A nanobody against a response regulator receiver protein, step by step

The surface this nanobody covers takes in the last helix of its target, the tail beyond it, and neighboring strands and loops. The target is a response regulator receiver protein from Pirellulaceae.

Target sequence: MFIDDDPVDQTLYQRMCDRSDEVESTVYFSYADEALEQLTAHPECRPDLIFLDMRIPRMSGLEFLQQIDALGADTTAKMNVIIATTSIHPDDKEAATAFSFVLDFVTKPISNEQLQRIIDELRRA

Starting nanobody: QLQLVESGGGLVQAGGSMRLSCAASRNVFQYAVGWHRQAPGKQRELVAKILKGPREYADSVKGRFTISRDNTKNTVYLQMNSLKVEDTAVYYCAARRVAEEEPYWGQGTQVTVSS

Computed backbone of the complex, before any changes:
Amino acid sequence: MFIDDDPVDQTLYQRMCDRSDEVESTVYFSYADEALEQLTAHPECRPDLIFLDMRIPRMSGLEFLQQIDALGADTTAKMNVIIATTSIHPDDKEAATAFSFVLDFVTKPISNEQLQRIIDELRRA
Amino acid sequence: QLQLVESGGGLVQAGGSMRLSCAASRNVFQYAVGWHRQAPGKQRELVAKILKGPREYADSVKGRFTISRDNTKNTVYLQMNSLKVEDTAVYYCAARRVAEEEPYWGQGTQVTVSS
């Protein structure tokens, strides 16, 4: 799942994922509140990995993380979020890392090498 | 900066058991934490890894080694049972965030299995 309102970023993610043999499916949201609605309405369709831009319209990335945290420990234990943004303010980084389900930060554009490393770490043995 | 200190290594008879400890200088619950080993003249290999709940093991140690952690003590353990002479190596603790290229490494602890 990718939560990013920039169509250039969405196109880059789609091309990168189409070339990967390890990505089975992708879903894109321009607004975090719509992504949150899907996650809460369809827990059986929960993604293995979420890439989140902190700087998006309507619901911010930080608001999204707070709403995910409010779902409870049993839900968040199964969730894996990577923050993907062009610029990370230190205060935003500190606030986001307080969430146990936020695994790392990446500066956009995300490389194929970074995507592969993240997938390899999350792959079940 | 994250620091990792291994302990618990030493000499053990084949068929014996040993527990290694990796003490972290801070909480590592968001890190992929693992044990690697390097036998003389060989490349360093992954032995066991834990990220959140899931665990991964090298085929050569499955059923004999168990990785676990205690987040209240910032410590990761490797329980090694049914030890073989080929398990003789320097064992290193490593911790990495999922997008980072390079892990933090400990200095290593020697494990020697005698026949």

Every structure here is computed, and every binding verdict comes from a prediction, with nothing measured. Numbering runs sequentially along each chain, without an antibody scheme. Each step mutates the running best binder, initially the starting nanobody.

Q: Step 1 makes K49H and R97F. Binder K49 forms a salt bridge with target E121, while binder R97 hydrogen-bonds to the target's L103 backbone and rests against D104. Which way does predicted affinity shift?

A: Sharply downward, with no reliable binding pose. Losing either positive side chain could be responsible.

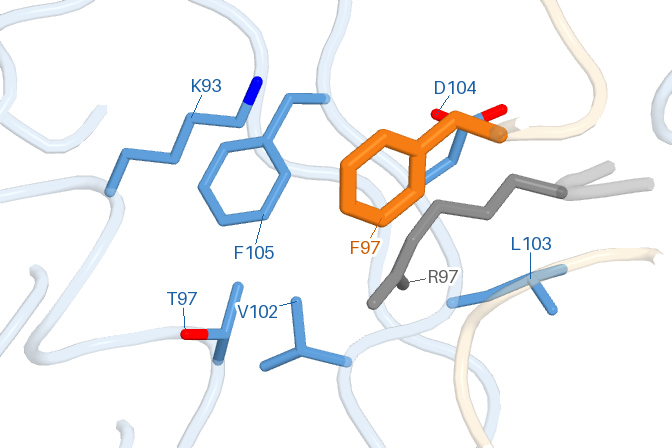
R97F beside target L103 and D104, with the old side chain gray, the new one orange and target residues blue. Dashes in these pictures mark polar contacts in a single prediction; the discussion ignores those that don't recur across predictions.

Q: Step 2 pairs R97F, again replacing the contact with target L103 and D104, with E101H, where the glutamate lies against target R117. Is modelled binding more or less avid?

A: Much less avid, and no convincing pose emerges. Suspicion falls on the shared R97F, since phenylalanine's ring cannot donate that hydrogen bond, but it is untested alone.

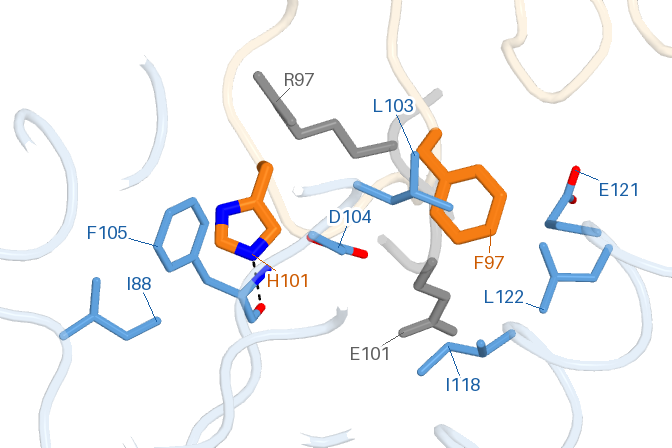
R97F and E101H with target L103, D104 and I118.

Q: In step 3, K49Y replaces the salt bridge to target E121. A99Y enlarges an alanine that touches target D104 and I118 and bonds through its backbone to D104 and R117. Is this expected to enhance or reduce affinity?

A: To reduce it greatly. The binder's placement becomes uncertain, perhaps through lost charge or crowding by the rings.

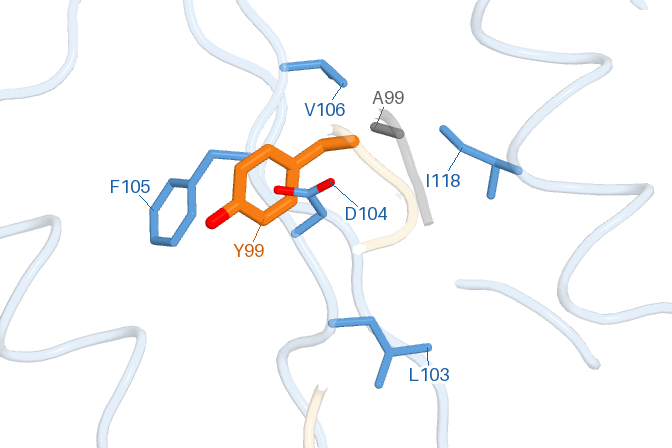
A99Y laid onto the earlier pose, near target D104, V106 and I118.

Q: Step 4 makes F29Y, where the phenylalanine touches target S100, and E56R, where the glutamate touches target A125. Is this neutral for binding?

A: No, it is predicted to be beneficial, and both mutations join the running best. Both contacts persist, and binder R56 sits near the similarly charged target R123, so the contacts do not explain the gain.

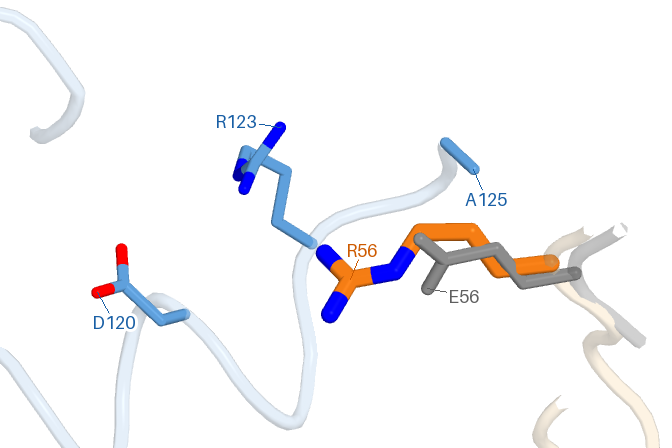
E56R with target D120, R123 and A125.

Q: Step 5 tries L51Q, at a leucine resting on target L122, and R56E, at the arginine beside target R123 and A125. Does this tend to improve or spoil predicted binding?

A: It spoils it badly, leaving no dependable pose. The starting design docks with E56, so putting polar glutamine against a hydrophobic leucine seems the likelier problem.

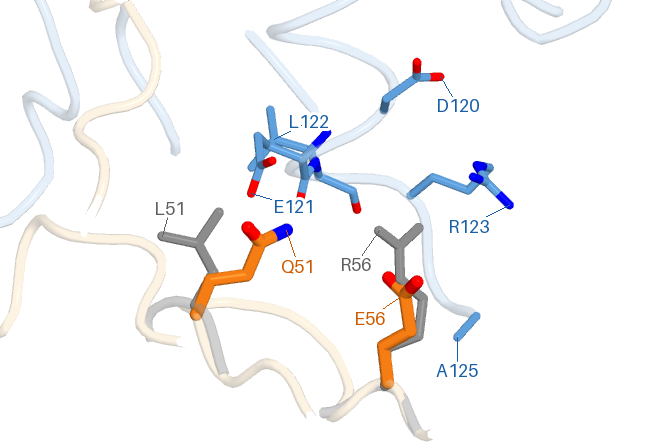
R56E and L51Q laid onto the earlier pose, near target L122, R123 and A125.

Q: Step 6 makes A32S and K52R. The alanine grazes target E121; the lysine hydrogen-bonds to target N80 and the A77 and M79 backbones, and leans on A77 and L103. Where does predicted affinity go?

A: Upward, and both mutations are kept. The serine hydrogen-bonds to target E121. The arginine trades its bond to target A77 for one to T76 and adds contact with F101. The added hydroxyl, the longer reach or both may help.

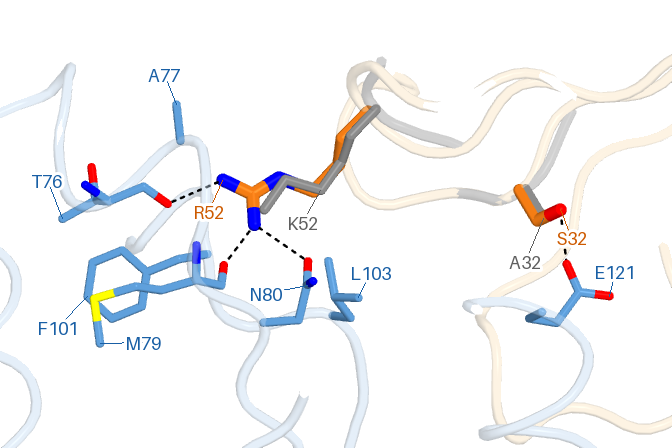
K52R and A32S with target T76, N80, F101 and E121.

Q: In step 7, V98T alters a valine nestled against target L103, I118 and E121, and E101M alters a glutamate near target E113 and R117. Does the modelled binder hold more or less avidly?

A: Far less avidly, without a trustworthy pose. Threonine has valine's shape, but its hydroxyl may be costly among hydrophobic neighbors. The methionine could also contribute.

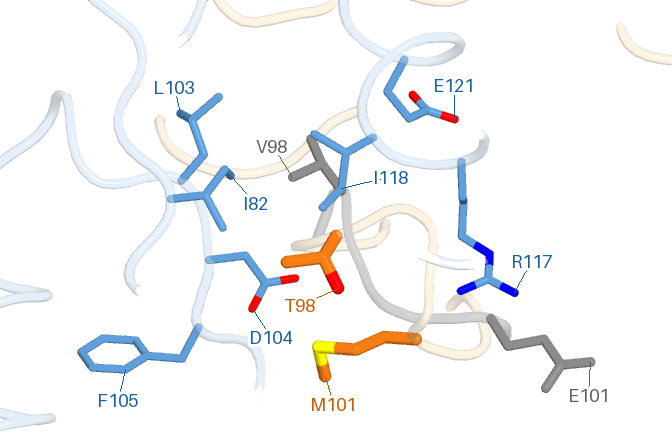
V98T and E101M laid onto the earlier pose, near target L103, R117 and I118.

Q: Step 8 tries S32K and R96K. The serine hydrogen-bonds to target E121; the arginine forms a salt bridge with it and touches target R117. Should we expect enhanced or reduced affinity?

A: Reduced. Both new lysines bridge to target E121, but binder K49 loses its own bridge. Three lysines may be competing for one carboxylate.

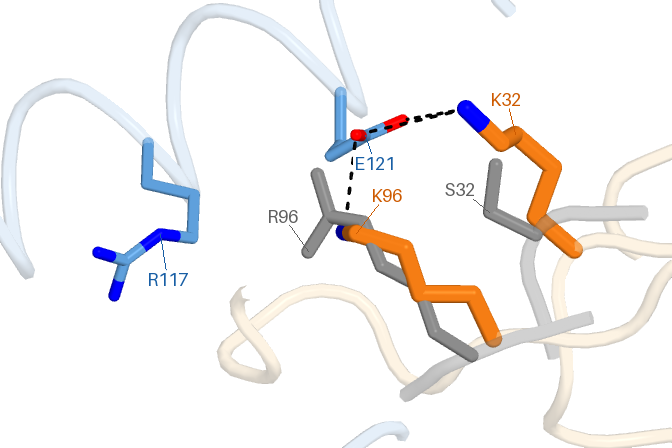
R96K and S32K with target R117 and E121.

Q: In step 9, R52I replaces the arginine bonded to target T76, M79 and N80, and R97G removes the side chain meeting target L103 and D104. Is the change neutral?

A: No, it is predicted to be very detrimental, and the binder finds no clear position. Neither replacement offers side-chain hydrogen bonds, and glycine may also loosen CDR3.

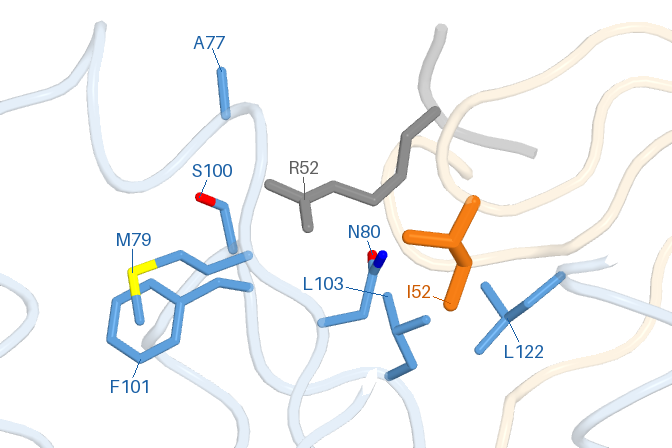
R52I laid onto the earlier pose, near target M79, N80 and F101.

Q: Step 10 combines R97K, at the contact with target L103 and D104, and V98Q, at the valine against target L103, I118 and E121. Does computed binding improve or suffer?

A: It suffers severely, with no credible pose. Lysine keeps the charge but may miss arginine's bonding geometry, while glutamine may be too polar for the valine's site.

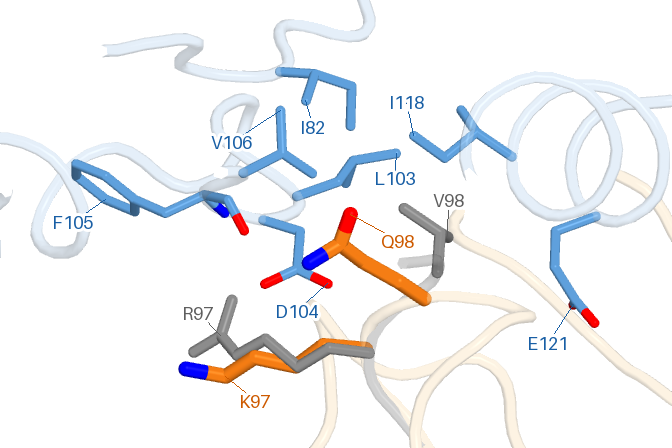
V98Q and R97K laid onto the earlier pose, near target L103, D104 and I118.

Q: Step 11 makes R56Y and R96P. Binder R56 bonds to the target's D120 backbone and touches A125; binder R96 meets target R117 and pairs with E121. In which direction does predicted affinity move?

A: Steeply downward, and the pose is unresolved. Two positive charges disappear near acidic target residues, and proline may distort CDR3.

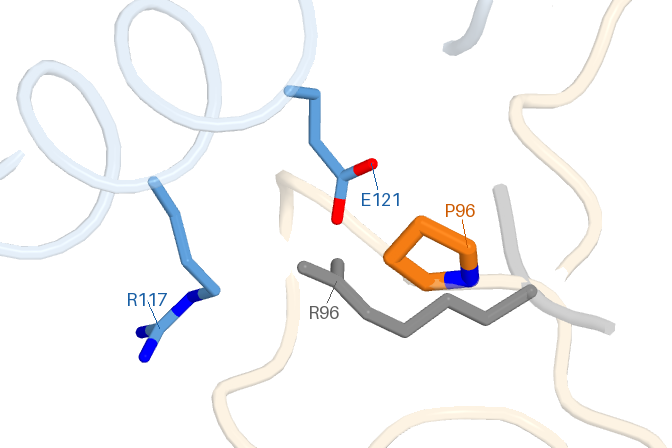
R96P with target R117 and E121.

Q: Step 12 introduces G53S and R55I at two CDR2 positions with no consistent target contact. Is modelled binding more or less avid?

A: More avid, making this the running best. The isoleucine lies against target R124, which the serine just brushes. Arginine's long carbon stem can support hydrophobic packing, which may explain the gain, though contacts also shift elsewhere.

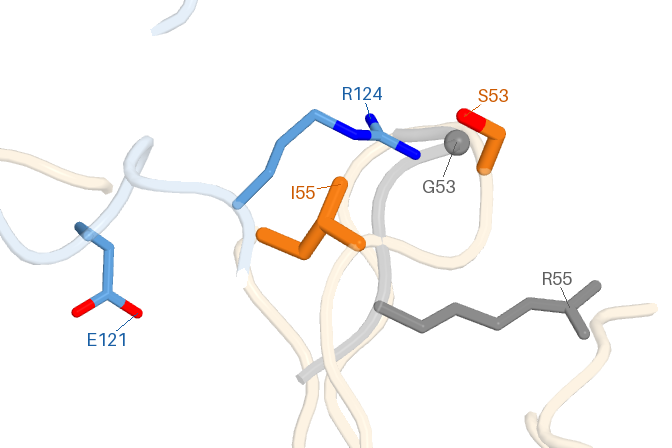
R55I and G53S with target E121 and R124.

Q: Step 13 pairs K49Y, at the salt bridge to target E121, with A99L, at the alanine beside target D104, R117 and I118. Is this expected to enhance or reduce affinity?

A: To reduce it greatly. The tyrosine bonds to target E121's backbone but cannot pair with its charge. The leucine reaches target V106 and Q114 but loses the backbone bond to R117. Extra packing apparently does not compensate.

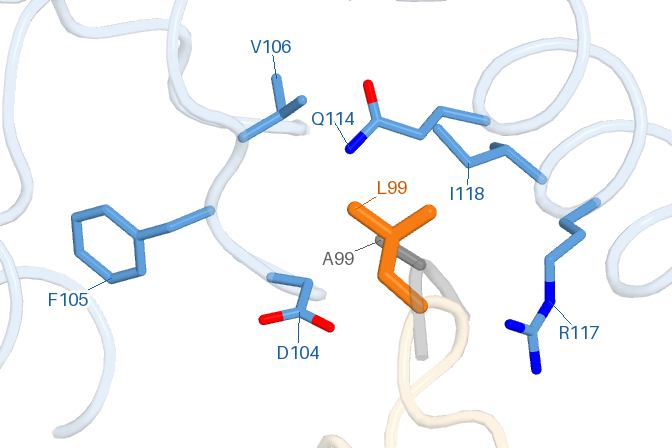
A99L with target D104, V106, Q114 and I118.

Q: Step 14 makes R56D, where the arginine bonds to the target's D120 and R123 backbones, and V98I, where the valine touches target L103 and E121. Is this neutral for binding?

A: No, it is predicted to be detrimental. The aspartate gains a salt bridge to target R124, and the isoleucine reaches further neighbors, including target I82 and L122. Lost backbone bonds or crowding may outweigh these additions.

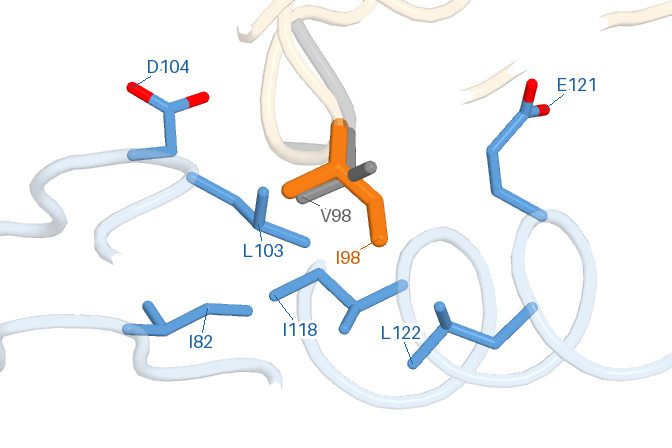
V98I with target I82, L103, I118 and L122.

Q: Step 15 combines K49Y, at the lysine paired with target E121, and R96N, at the arginine lying along target R117 and E121. Does this improve or spoil predicted binding?

A: It spoils it badly. The tyrosine settles against target R124, and the asparagine scarcely reaches E121. Leaving that glutamate without either positive neighbor is a plausible cause.

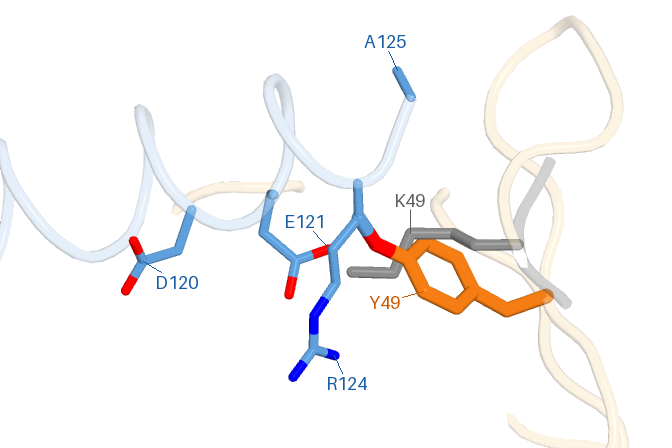
K49Y with target E121 and R124.

Q: Step 16 tries L51I, at a leucine touching target L103, and E101V, at a glutamate touching target R117. Which way does predicted affinity shift?

A: Upward, and both mutations carry forward. The isoleucine touches both target L103 and L122, while the valine only skims R117. A better hydrophobic fit may be the reason, though neither mutation is tested alone.

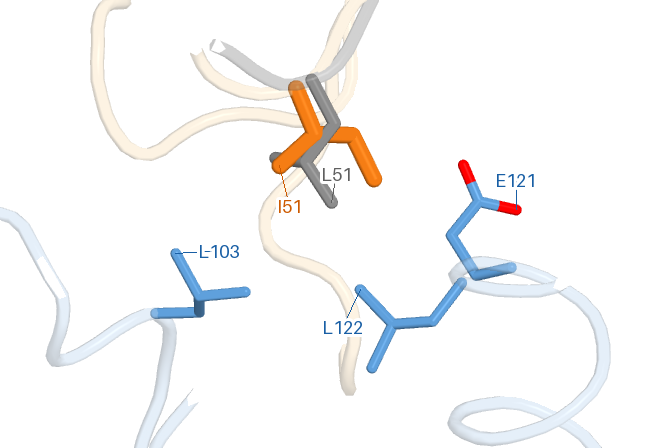
L51I with target L103, E121 and L122.

Q: In step 17, R97S shortens the arginine bonded to target L103, and A99V enlarges the alanine against target D104 and I118. Is modelled binding more or less avid?

A: Far less avid, with no settled pose. Serine is probably too short to make the arginine's bond, and branched valine may crowd its site.

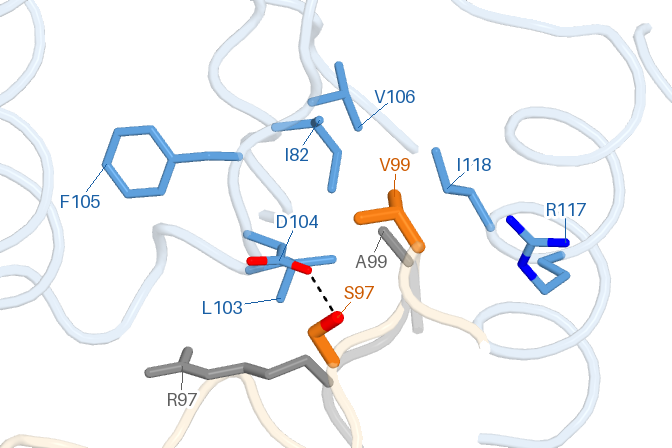
A99V and R97S with target L103, D104 and I118.

Q: Step 18 makes I51M, at the contact with target L103 and L122, and E100R, at a glutamate that hardly reaches target D104 and R117. Is enhanced or reduced affinity expected?

A: Strongly reduced. The methionine keeps target L103 but loses L122. The arginine bridges to target D104 but approaches the positive K93. Poorer packing, repulsion or both may outweigh the new bridge.

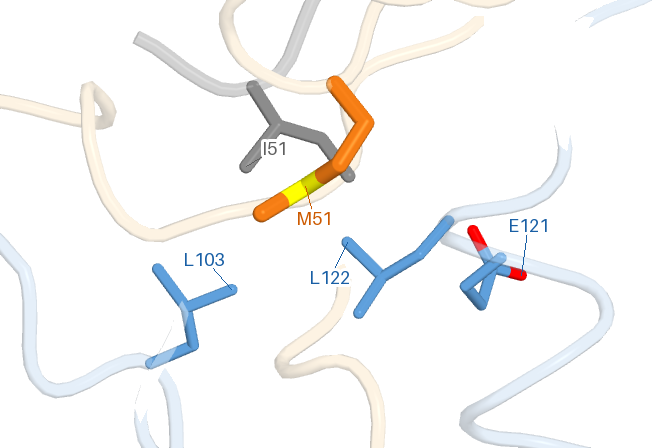
I51M with target L103, E121 and L122.

Q: In step 19, I51V trims the isoleucine against target L103 and L122, and R96Y replaces the arginine that touches target R117 and pairs with E121. Is the change neutral?

A: No, it is predicted to be highly detrimental, and the binder cannot be placed reliably. Reduced hydrophobic contact and the missing charge are both plausible causes.

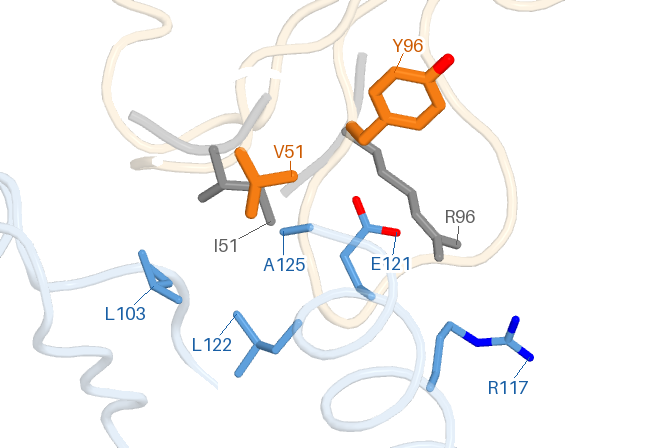
I51V and R96Y with target L103, R117, E121 and L122.

The overall best is the design from step 16, carrying F29Y, A32S, L51I, K52R, G53S, R55I, E56R and E101V. Its predicted binding ranks far above the start's, and its modelled interface is moderately confident.

Final nanobody: QLQLVESGGGLVQAGGSMRLSCAASRNVYQYSVGWHRQAPGKQRELVAKIIRSPIRYADSVKGRFTISRDNTKNTVYLQMNSLKVEDTAVYYCAARRVAEVEPYWGQGTQVTVSS

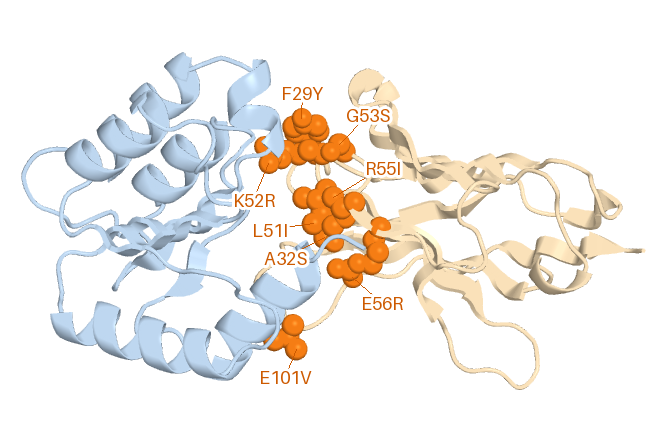
The final complex, with the target pale blue, the binder pale orange and side chains that differ from the start as orange spheres.

What does this target want? The predictions favor medium-sized hydrophobic side chains, binder I51 and V98, against target L103 and L122, with binder I55 alongside at the target's tail. Around target E121, they favor positive charge at binder K49 and R96 and a small hydrogen-bond donor at binder S32.

They also favor long polar side chains that reach the target's backbone: binder Q30, R52, R56 and R97. Binder Y29 rests on target S100, and binder A99 stays small against target D104 and I118.

Because the mutations come in pairs, individual preferences remain inferences. Still, the predictions argue against polar residues at binder positions 51 and 98, extra bulk at 99, and replacing K49, R96 or R97. A new salt bridge or a larger contact area is no assurance of better predicted binding when it costs an existing interaction.